# Reviewing an antibody Fv against a HicA family toxin

Target, a type II toxin-antitoxin system HicA family toxin from Methanocalculus: MKLSPVKAEKIIKILEETGFSCIRQKGSHIIMKHPDGRSIVIPDHQGEDLGRGIVRSIIRQAGLTREDFVNMLSK

Starting Fv: VH: QVQLKESGPGLVAPSQSLSITCTVSGLSLTYPIDNWVRQPPGKGLEWLGMIDEDDDEDYNSTLKSRLSISKDNSKSQIFLKMNSLQTIDDARYYCVRTSDSSTYLRYWGQGTLVTVSA VL: QAVVTQESALTTSPGETVTLTCRSSTGAVAPFNFANWVQEKPDHLFTGLIGATSNRVPGVPARFSGSLIGDKAALTITGAQTEDEAIYFCALLQNDLEVFGGGTKLTVL

In silico complex, binder last:
Amino acid sequence: MKLSPVKAEKIIKILEETGFSCIRQKGSHIIMKHPDGRSIVIPDHQGEDLGRGIVRSIIRQAGLTREDFVNMLSK
Amino acid sequence: QVQLKESGPGLVAPSQSLSITCTVSGLSLTYPIDNWVRQPPGKGLEWLGMIDEDDDEDYNSTLKSRLSISKDNSKSQIFLKMNSLQTIDDARYYCVRTSDSSTYLRYWGQGTLVTVSA
Amino acid sequence: QAVVTQESALTTSPGETVTLTCRSSTGAVAPFNFANWVQEKPDHLFTGLIGATSNRVPGVPARFSGSLIGDKAALTITGAQTEDEAIYFCALLQNDLEVFGGGTKLTVL
Repeated sequence: MKLSPVKAEKIIKILEETGFSCIRQKGSHIIMKHPDGRSIVIPDHQGEDLGRGIVRSIIRQAGLTREDFVNMLSK
Repeated sequence: QVQLKESGPGLVAPSQSLSITCTVSGLSLTYPIDNWVRQPPGKGLEWLGMIDEDDDEDYNSTLKSRLSISKDNSKSQIFLKMNSLQTIDDARYYCVRTSDSSTYLRYWGQGTLVTVSA
Repeated sequence: QAVVTQESALTTSPGETVTLTCRSSTGAVAPFNFANWVQEKPDHLFTGLIGATSNRVPGVPARFSGSLIGDKAALTITGAQTEDEAIYFCALLQNDLEVFGGGTKLTVL
């Protein structure tokens, strides 16, 4: 399955569903933390999609398979 | 240990196509991402593109129209094709594989030298 | 076009701490740039050191560490050794492209 650009708000929602919480927004950066100690920083450029490379890296950082991510996007 | 070995033509005529094969041996990786990187003589590194475990590809935008990356998992091979070579494409070409757990540029081949010459 | 800038050369001595930096022309380096550090030794021997800013590749000596310092990615070698003399490249993910810096030649005297 090919990745598409995705809005930051959808990524944030998916990360929340996997147990991450937004703990801080610093300018155009959103900082999310998981109880297991993982931290993911997301660029939030109002209204712009995150590119495929960033999305791919975030998915791997979150421990999601491509299939999991695509299924979560469609909800 | 993961080992990568590039095999390419060495010498290519201007305006012709380059094909390089990267053969991977050693331990099987669960989620490999394979990159192609080049180093022109006396210069730094330039990322060309990648192919991930789901056969999704990304390319250097300045070179995208001339590049194609593919793989054959049954042969443990990754392929780079580049069209319309000119002397500015002289470089040592590397395949680079990430580890299972990250986006690290961990495993590097020794590279294959490609010279574009009339 | 995005440019990644590194010091062209640094000199250190065995046992000293040295820090190499990696700056982006597009803004402050952040975790979503997934900084990688790679070592080049003769003859064209490349080895990955650090990925995702601070994650040391297994088998890399603990004296190598990665971080963000100010607006830059940084590679710190704590207690440099003579075998650390090499060229060090950083790579940043910027707009779906991996962009390498020009490399820093580290001399250990």

The site centres on the target's helical residues R52, R56, R60 and R66, with G53, I54, S57 and Q61 among them. It extends to loop residues K2, L3 and G51 and to a strand patch of H29, V41, I42 and P43. The heavy chain faces the arginines, while the light chain covers the strand patch and the stretch from G51 to Q61. Numbering is sequential along each chain.

Every structure and binding effect here, however plausible, is computed rather than measured. Each mutant is built on the best design so far, the incumbent.

## Heavy D56W

Heavy D56, in CDR-H2, forms salt bridges with target K2, R52, R56 and R66 and hydrogen-bonds to the target's L3 backbone. If tryptophan is introduced here, binding is predicted to weaken sharply. The mutant cannot be placed reliably on the target. A bulky, neutral indole probably cannot replace a carboxylate surrounded by positive charge.

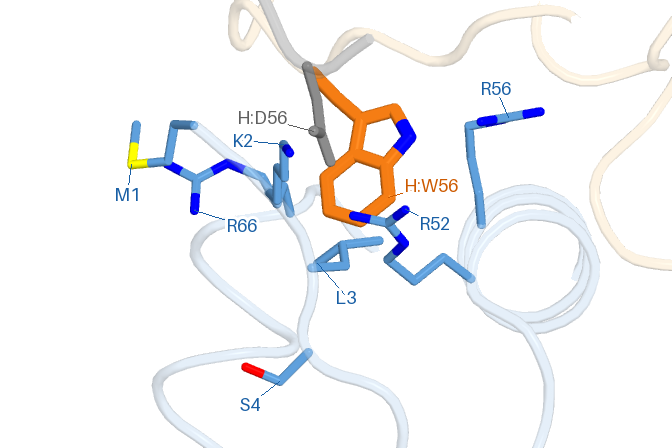
Heavy D56W near target K2, L3, R52, R56 and R66, with the old side chain gray, the new one orange and the target blue. Throughout, dashed lines are the polar contacts of just the one model drawn; the discussion ignores those that don't recur across predictions.

## Light L93I and D96Y

In CDR-L3, light L93 rests against target G53 and I54, and light D96 hydrogen-bonds to the backbone of target R52 and G53. Given both edits, the binder is predicted to bind far worse. No dependable complex emerges. Tyrosine may disrupt the backbone bonds, or isoleucine's branching may spoil the fit.

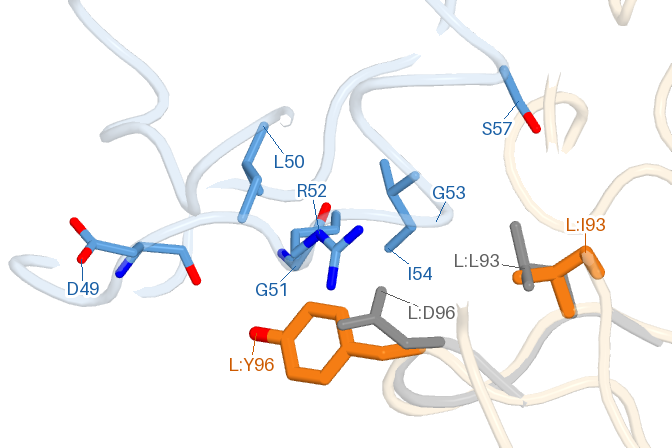
Light D96Y and L93I, laid onto the earlier pose, beside target G51, R52, G53 and I54.

## Heavy I33F, D54G and D58E, light D96F

Heavy I33 lies against target R60, heavy D54 pairs with target R66, and heavy D58 with target R52 and R56. Light D96 holds the target backbone. With these edits, the binder is expected to bind much less readily. Its position is uncertain, and no single edit can be blamed, although this is another loss with an aromatic at light 96.

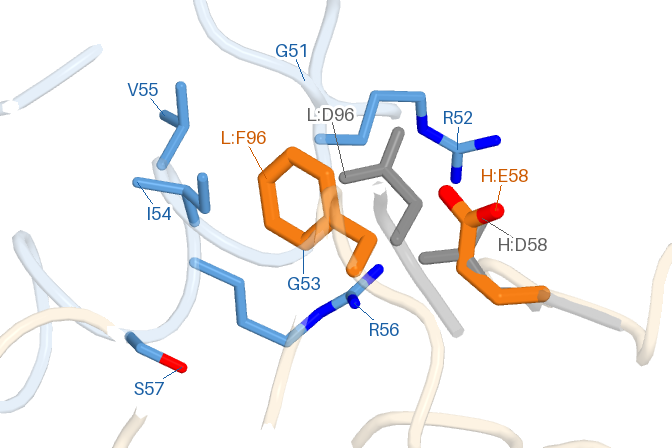
Light D96F and heavy D58E, laid onto the earlier pose, near target R52, G53 and R56.

## Heavy I33M, D52T, D54E and D58G

Heavy D52 bridges target R56 and R66, while heavy I33, D54 and D58 meet the arginines as above. Carrying these edits, the binder is predicted to be far weaker than the incumbent. The modelled complex is unreliable. Removing the carboxylates at heavy 52 and 58 plausibly leaves target R56 short of partners.

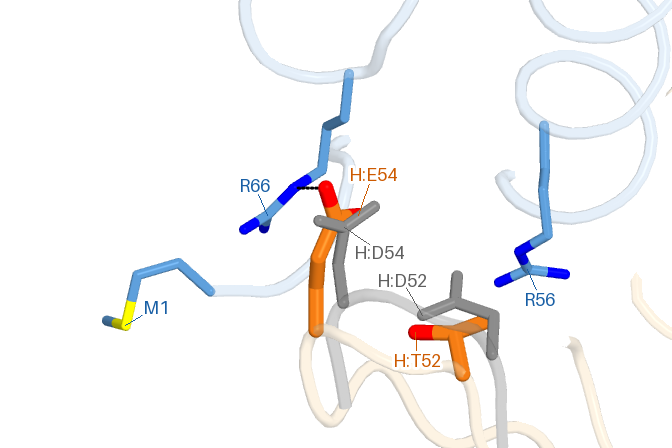
Heavy D54E and D52T near target R56 and R66.

## Heavy D54Y

Heavy D54 touches target R66 and forms a salt bridge with it. Swap in tyrosine and the binder ends up much stronger in the prediction, becoming the incumbent. Heavy Y54 lies against R66 and hydrogen-bonds to its backbone, and light N95 gains a backbone bond to target G53. Since heavy D52 and D56 already supply charge to R66, a ring with a hydrogen-bonding tip probably adds more than another acid does.

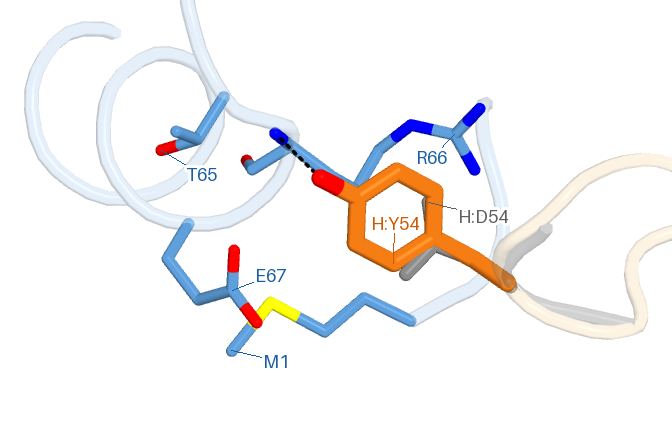
Heavy D54Y beside target T65, R66 and E67.

## Heavy D58E

Heavy D58 forms salt bridges with target R52 and R56. Judged against the incumbent, the mutant's computed hold is neither firmer nor looser, and the edit is dropped. Glutamate keeps both bridges, and heavy S99 gains a backbone bond to target R60. The flexible arginines apparently accommodate a longer acid.

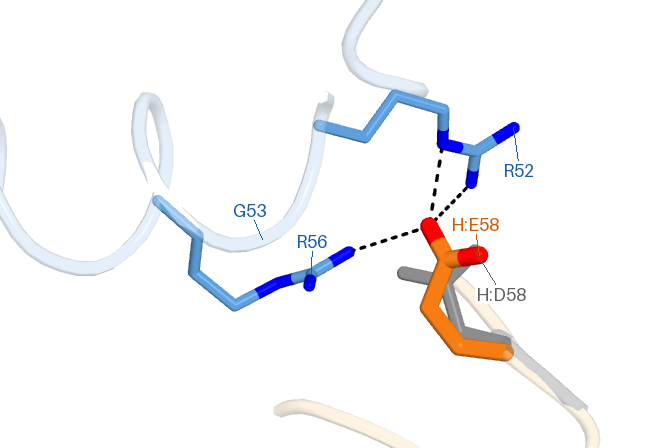
Heavy D58E with target R52, G53 and R56.

## Heavy Y54V and D58P

Heavy Y54 engages target R66, and heavy D58 pairs with target R52 and R56. If both edits are introduced, predicted binding falls steeply. No trustworthy pose remains. Valine lacks the ring and hydroxyl, while proline removes a charge and may distort the backbone, so either could be responsible.

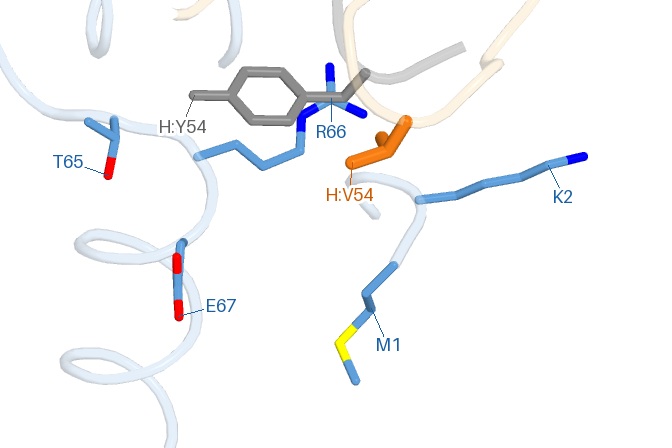
Heavy Y54V near target T65, R66 and E67.

## Heavy D52E, Y54G, D56E and D58E

These CDR-H2 positions together engage target K2, L3, R52, R56 and R66. Given all four edits, the binder is expected to bind far worse.

Heavy E58 keeps its bridges, but heavy E52 bridges only target R56, and heavy G54 scarcely reaches target R66. Heavy E56 loses its salt bridges and the bond to target L3. Backbone bonds from heavy E57 and light N95 also disappear. Net charge is unchanged, which suggests that carboxylate placement, the lost tyrosine, or both account for the drop.

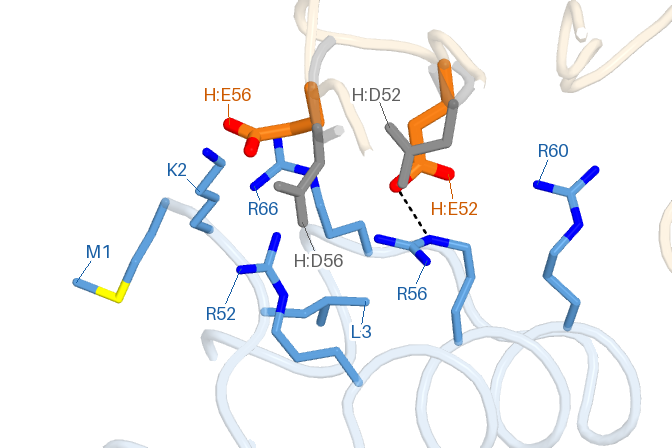
Heavy D56E and D52E among target K2, L3, R52, R56 and R66.

## Heavy Y31W, light F32W, N95Y and D96N

Heavy Y31 bonds through its backbone to target R60, and light F32 covers the strand patch. Light N95 and D96 hydrogen-bond to the target backbone from G51 to I54. With these edits, the binder is expected to bind less readily.

Light W32 keeps the patch and reaches target I54. However, heavy W31 and light N96 only graze the target, and light Y95 loses the bond to target G51. The lost hydrogen bonds probably outweigh the extra aromatic surface.

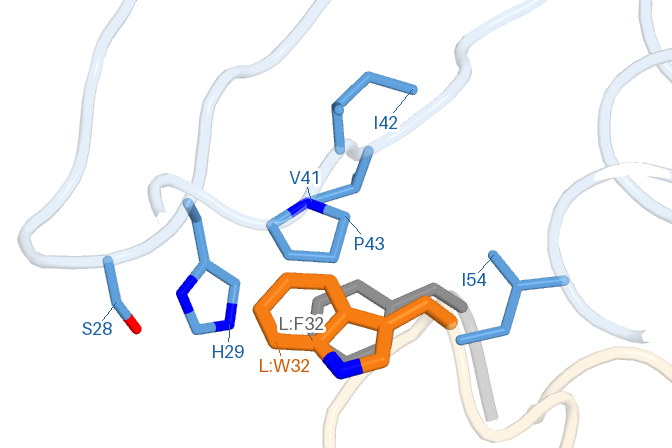
Light F32W against target H29, V41, I42, P43 and I54.

## Heavy D52F, Y54W, D100N and S102D

Heavy D52 bridges target R56 and R66, heavy Y54 engages R66, and heavy D100 and S102 in CDR-H3 just brush target R60. Carrying these edits, the binder is predicted to be far weaker than the incumbent. It finds no convincing placement. Phenylalanine between two arginines is a plausible cause, though it is not tested alone.

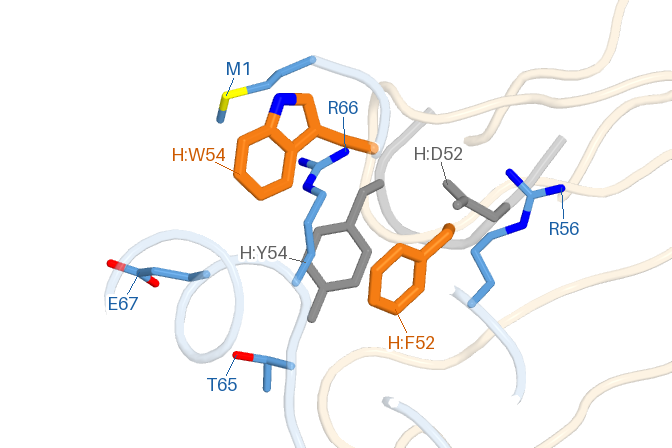
Heavy Y54W and D52F near target R56, R66 and E67.

## Heavy D100Y, light N95M

Heavy D100 lies at the fringe of target R60, while light N95 bonds to the backbone of target G51, G53 and I54. Swap in both edits and the binder ends up weaker in the prediction. Heavy Y100 stays marginal, and light M95 has no lasting contact. Losing the asparagine's polar grip seems the likelier cause.

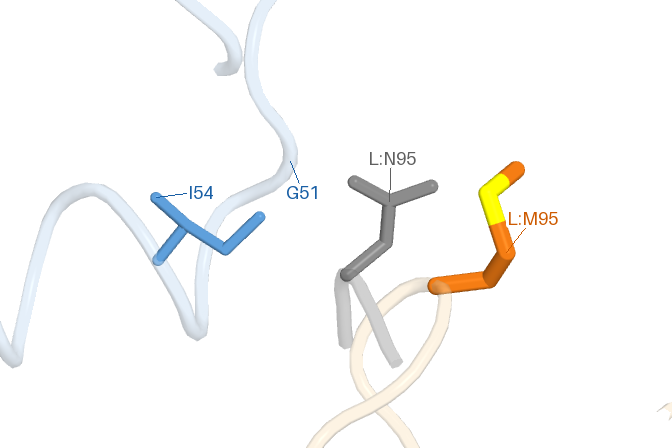
Light N95M near target G51 and I54.

## Heavy Y31M and D58E

Heavy Y31 meets target R60 through its backbone, and heavy D58 bridges target R52 and R56. Judged against the incumbent, the computed hold is about the same, and neither edit is kept. Both positions retain their interactions, which probably explains the tie. Light N95 loses its backbone bond to target G53 without evident cost.

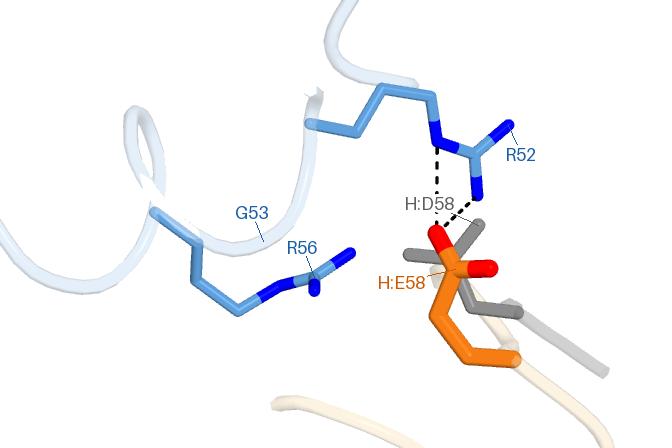
Heavy D58E beside target R52, G53 and R56.

## Heavy Y31M

Heavy Y31, in CDR-H1, contributes a backbone hydrogen bond to target R60. If methionine alone is introduced, predicted binding stays about the same, and the incumbent stands. The bond survives, and heavy D100 gains a backbone bond to R60. The tyrosine ring appears dispensable here.

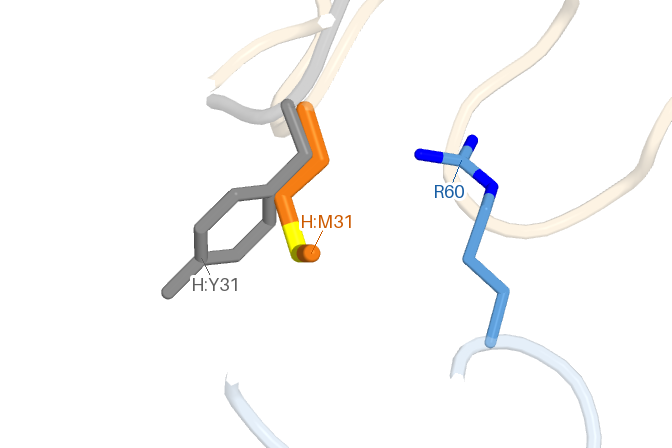
Heavy Y31M beside target R60.

## Heavy Y31M, S101P and T103D, light F34Y

Heavy Y31 bonds to target R60, heavy S101 has no regular partner, and heavy T103 skims target S57. Light F34 rests on target S57 and Q61. Given these edits, the binder is predicted to bind better, and it becomes the incumbent.

Heavy D103 and the existing heavy D100 both form salt bridges with target R60. Light Y34 keeps its packing and adds a hydrogen bond to target Q61. Heavy M31 retains the backbone bond, and heavy P101 stays off the target. The new polar contacts plausibly outweigh the loss of heavy D56's bridge to target R66 and light N95's bond to target G53, though their shares cannot be separated.

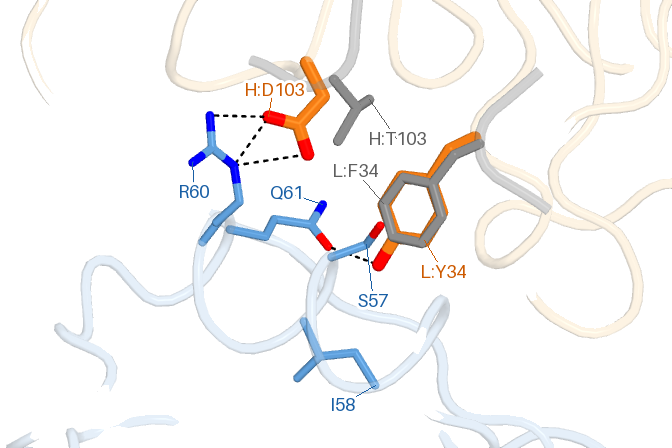
Light F34Y and heavy T103D with target S57, R60 and Q61.

## Heavy L29S and S102H

In the incumbent, neither heavy L29 in CDR-H1 nor heavy S102 in CDR-H3 consistently touches the target. With both edits, the binder is expected to bind more readily, and it takes over as incumbent. Neither new residue makes lasting contact, although heavy D56 regains its bridge to target R66. Direct contacts do not explain the gain, which may reflect loop shape.

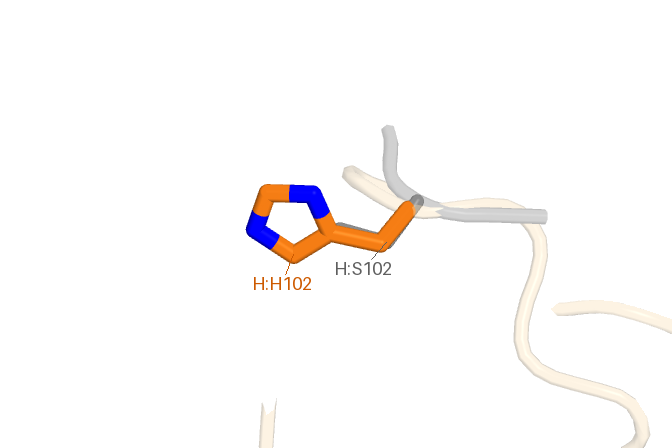
Heavy S102H, with no target residue close enough to be drawn.

## The resulting design

The best design overall carries heavy L29S, Y31M, D54Y, S101P, S102H and T103D, plus light F34Y. It is predicted to bind far better than the start, with a confidently modelled interface in which heavy Y54 also hydrogen-bonds to target E67.

Final Fv: VH: QVQLKESGPGLVAPSQSLSITCTVSGLSSTMPIDNWVRQPPGKGLEWLGMIDEYDDEDYNSTLKSRLSISKDNSKSQIFLKMNSLQTIDDARYYCVRTSDPHDYLRYWGQGTLVTVSA VL: QAVVTQESALTTSPGETVTLTCRSSTGAVAPFNYANWVQEKPDHLFTGLIGATSNRVPGVPARFSGSLIGDKAALTITGAQTEDEAIYFCALLQNDLEVFGGGTKLTVL

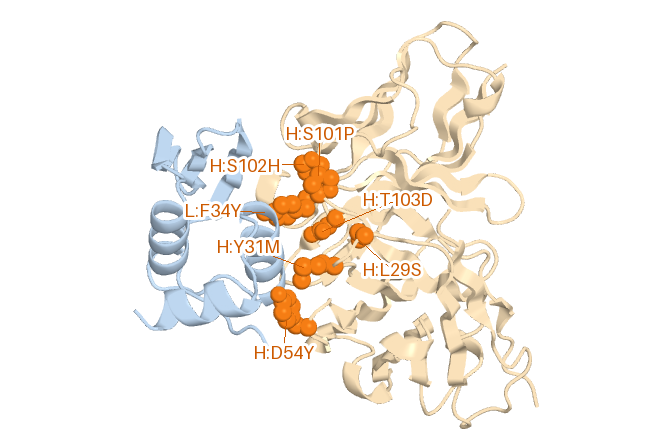
The final complex, with the target pale blue, the binder pale orange and side chains that differ from the start as orange spheres.

## What this target wants

The predictions favor well-placed acids against the target's basic face. These are aspartates at heavy 52 and 56, either acid at heavy 58, and heavy E53, D100 and D103 around target R60. At heavy 54 they prefer tyrosine to aspartate, lying along target R66. Heavy 31 works through its backbone and accepts tyrosine or methionine.

On the light chain, they favor keeping F32 over the strand patch, L93 against target G53 and I54, and the small polar N95 and D96 near the target backbone. Tyrosine at light 34 offers target Q61 a hydrogen bond.

They argue most directly against tryptophan at heavy 56. On evidence from combined edits only, they also discourage replacing heavy D52, lengthening heavy D56, removing the charge at heavy 58, and putting large hydrophobic side chains at light 95 or 96.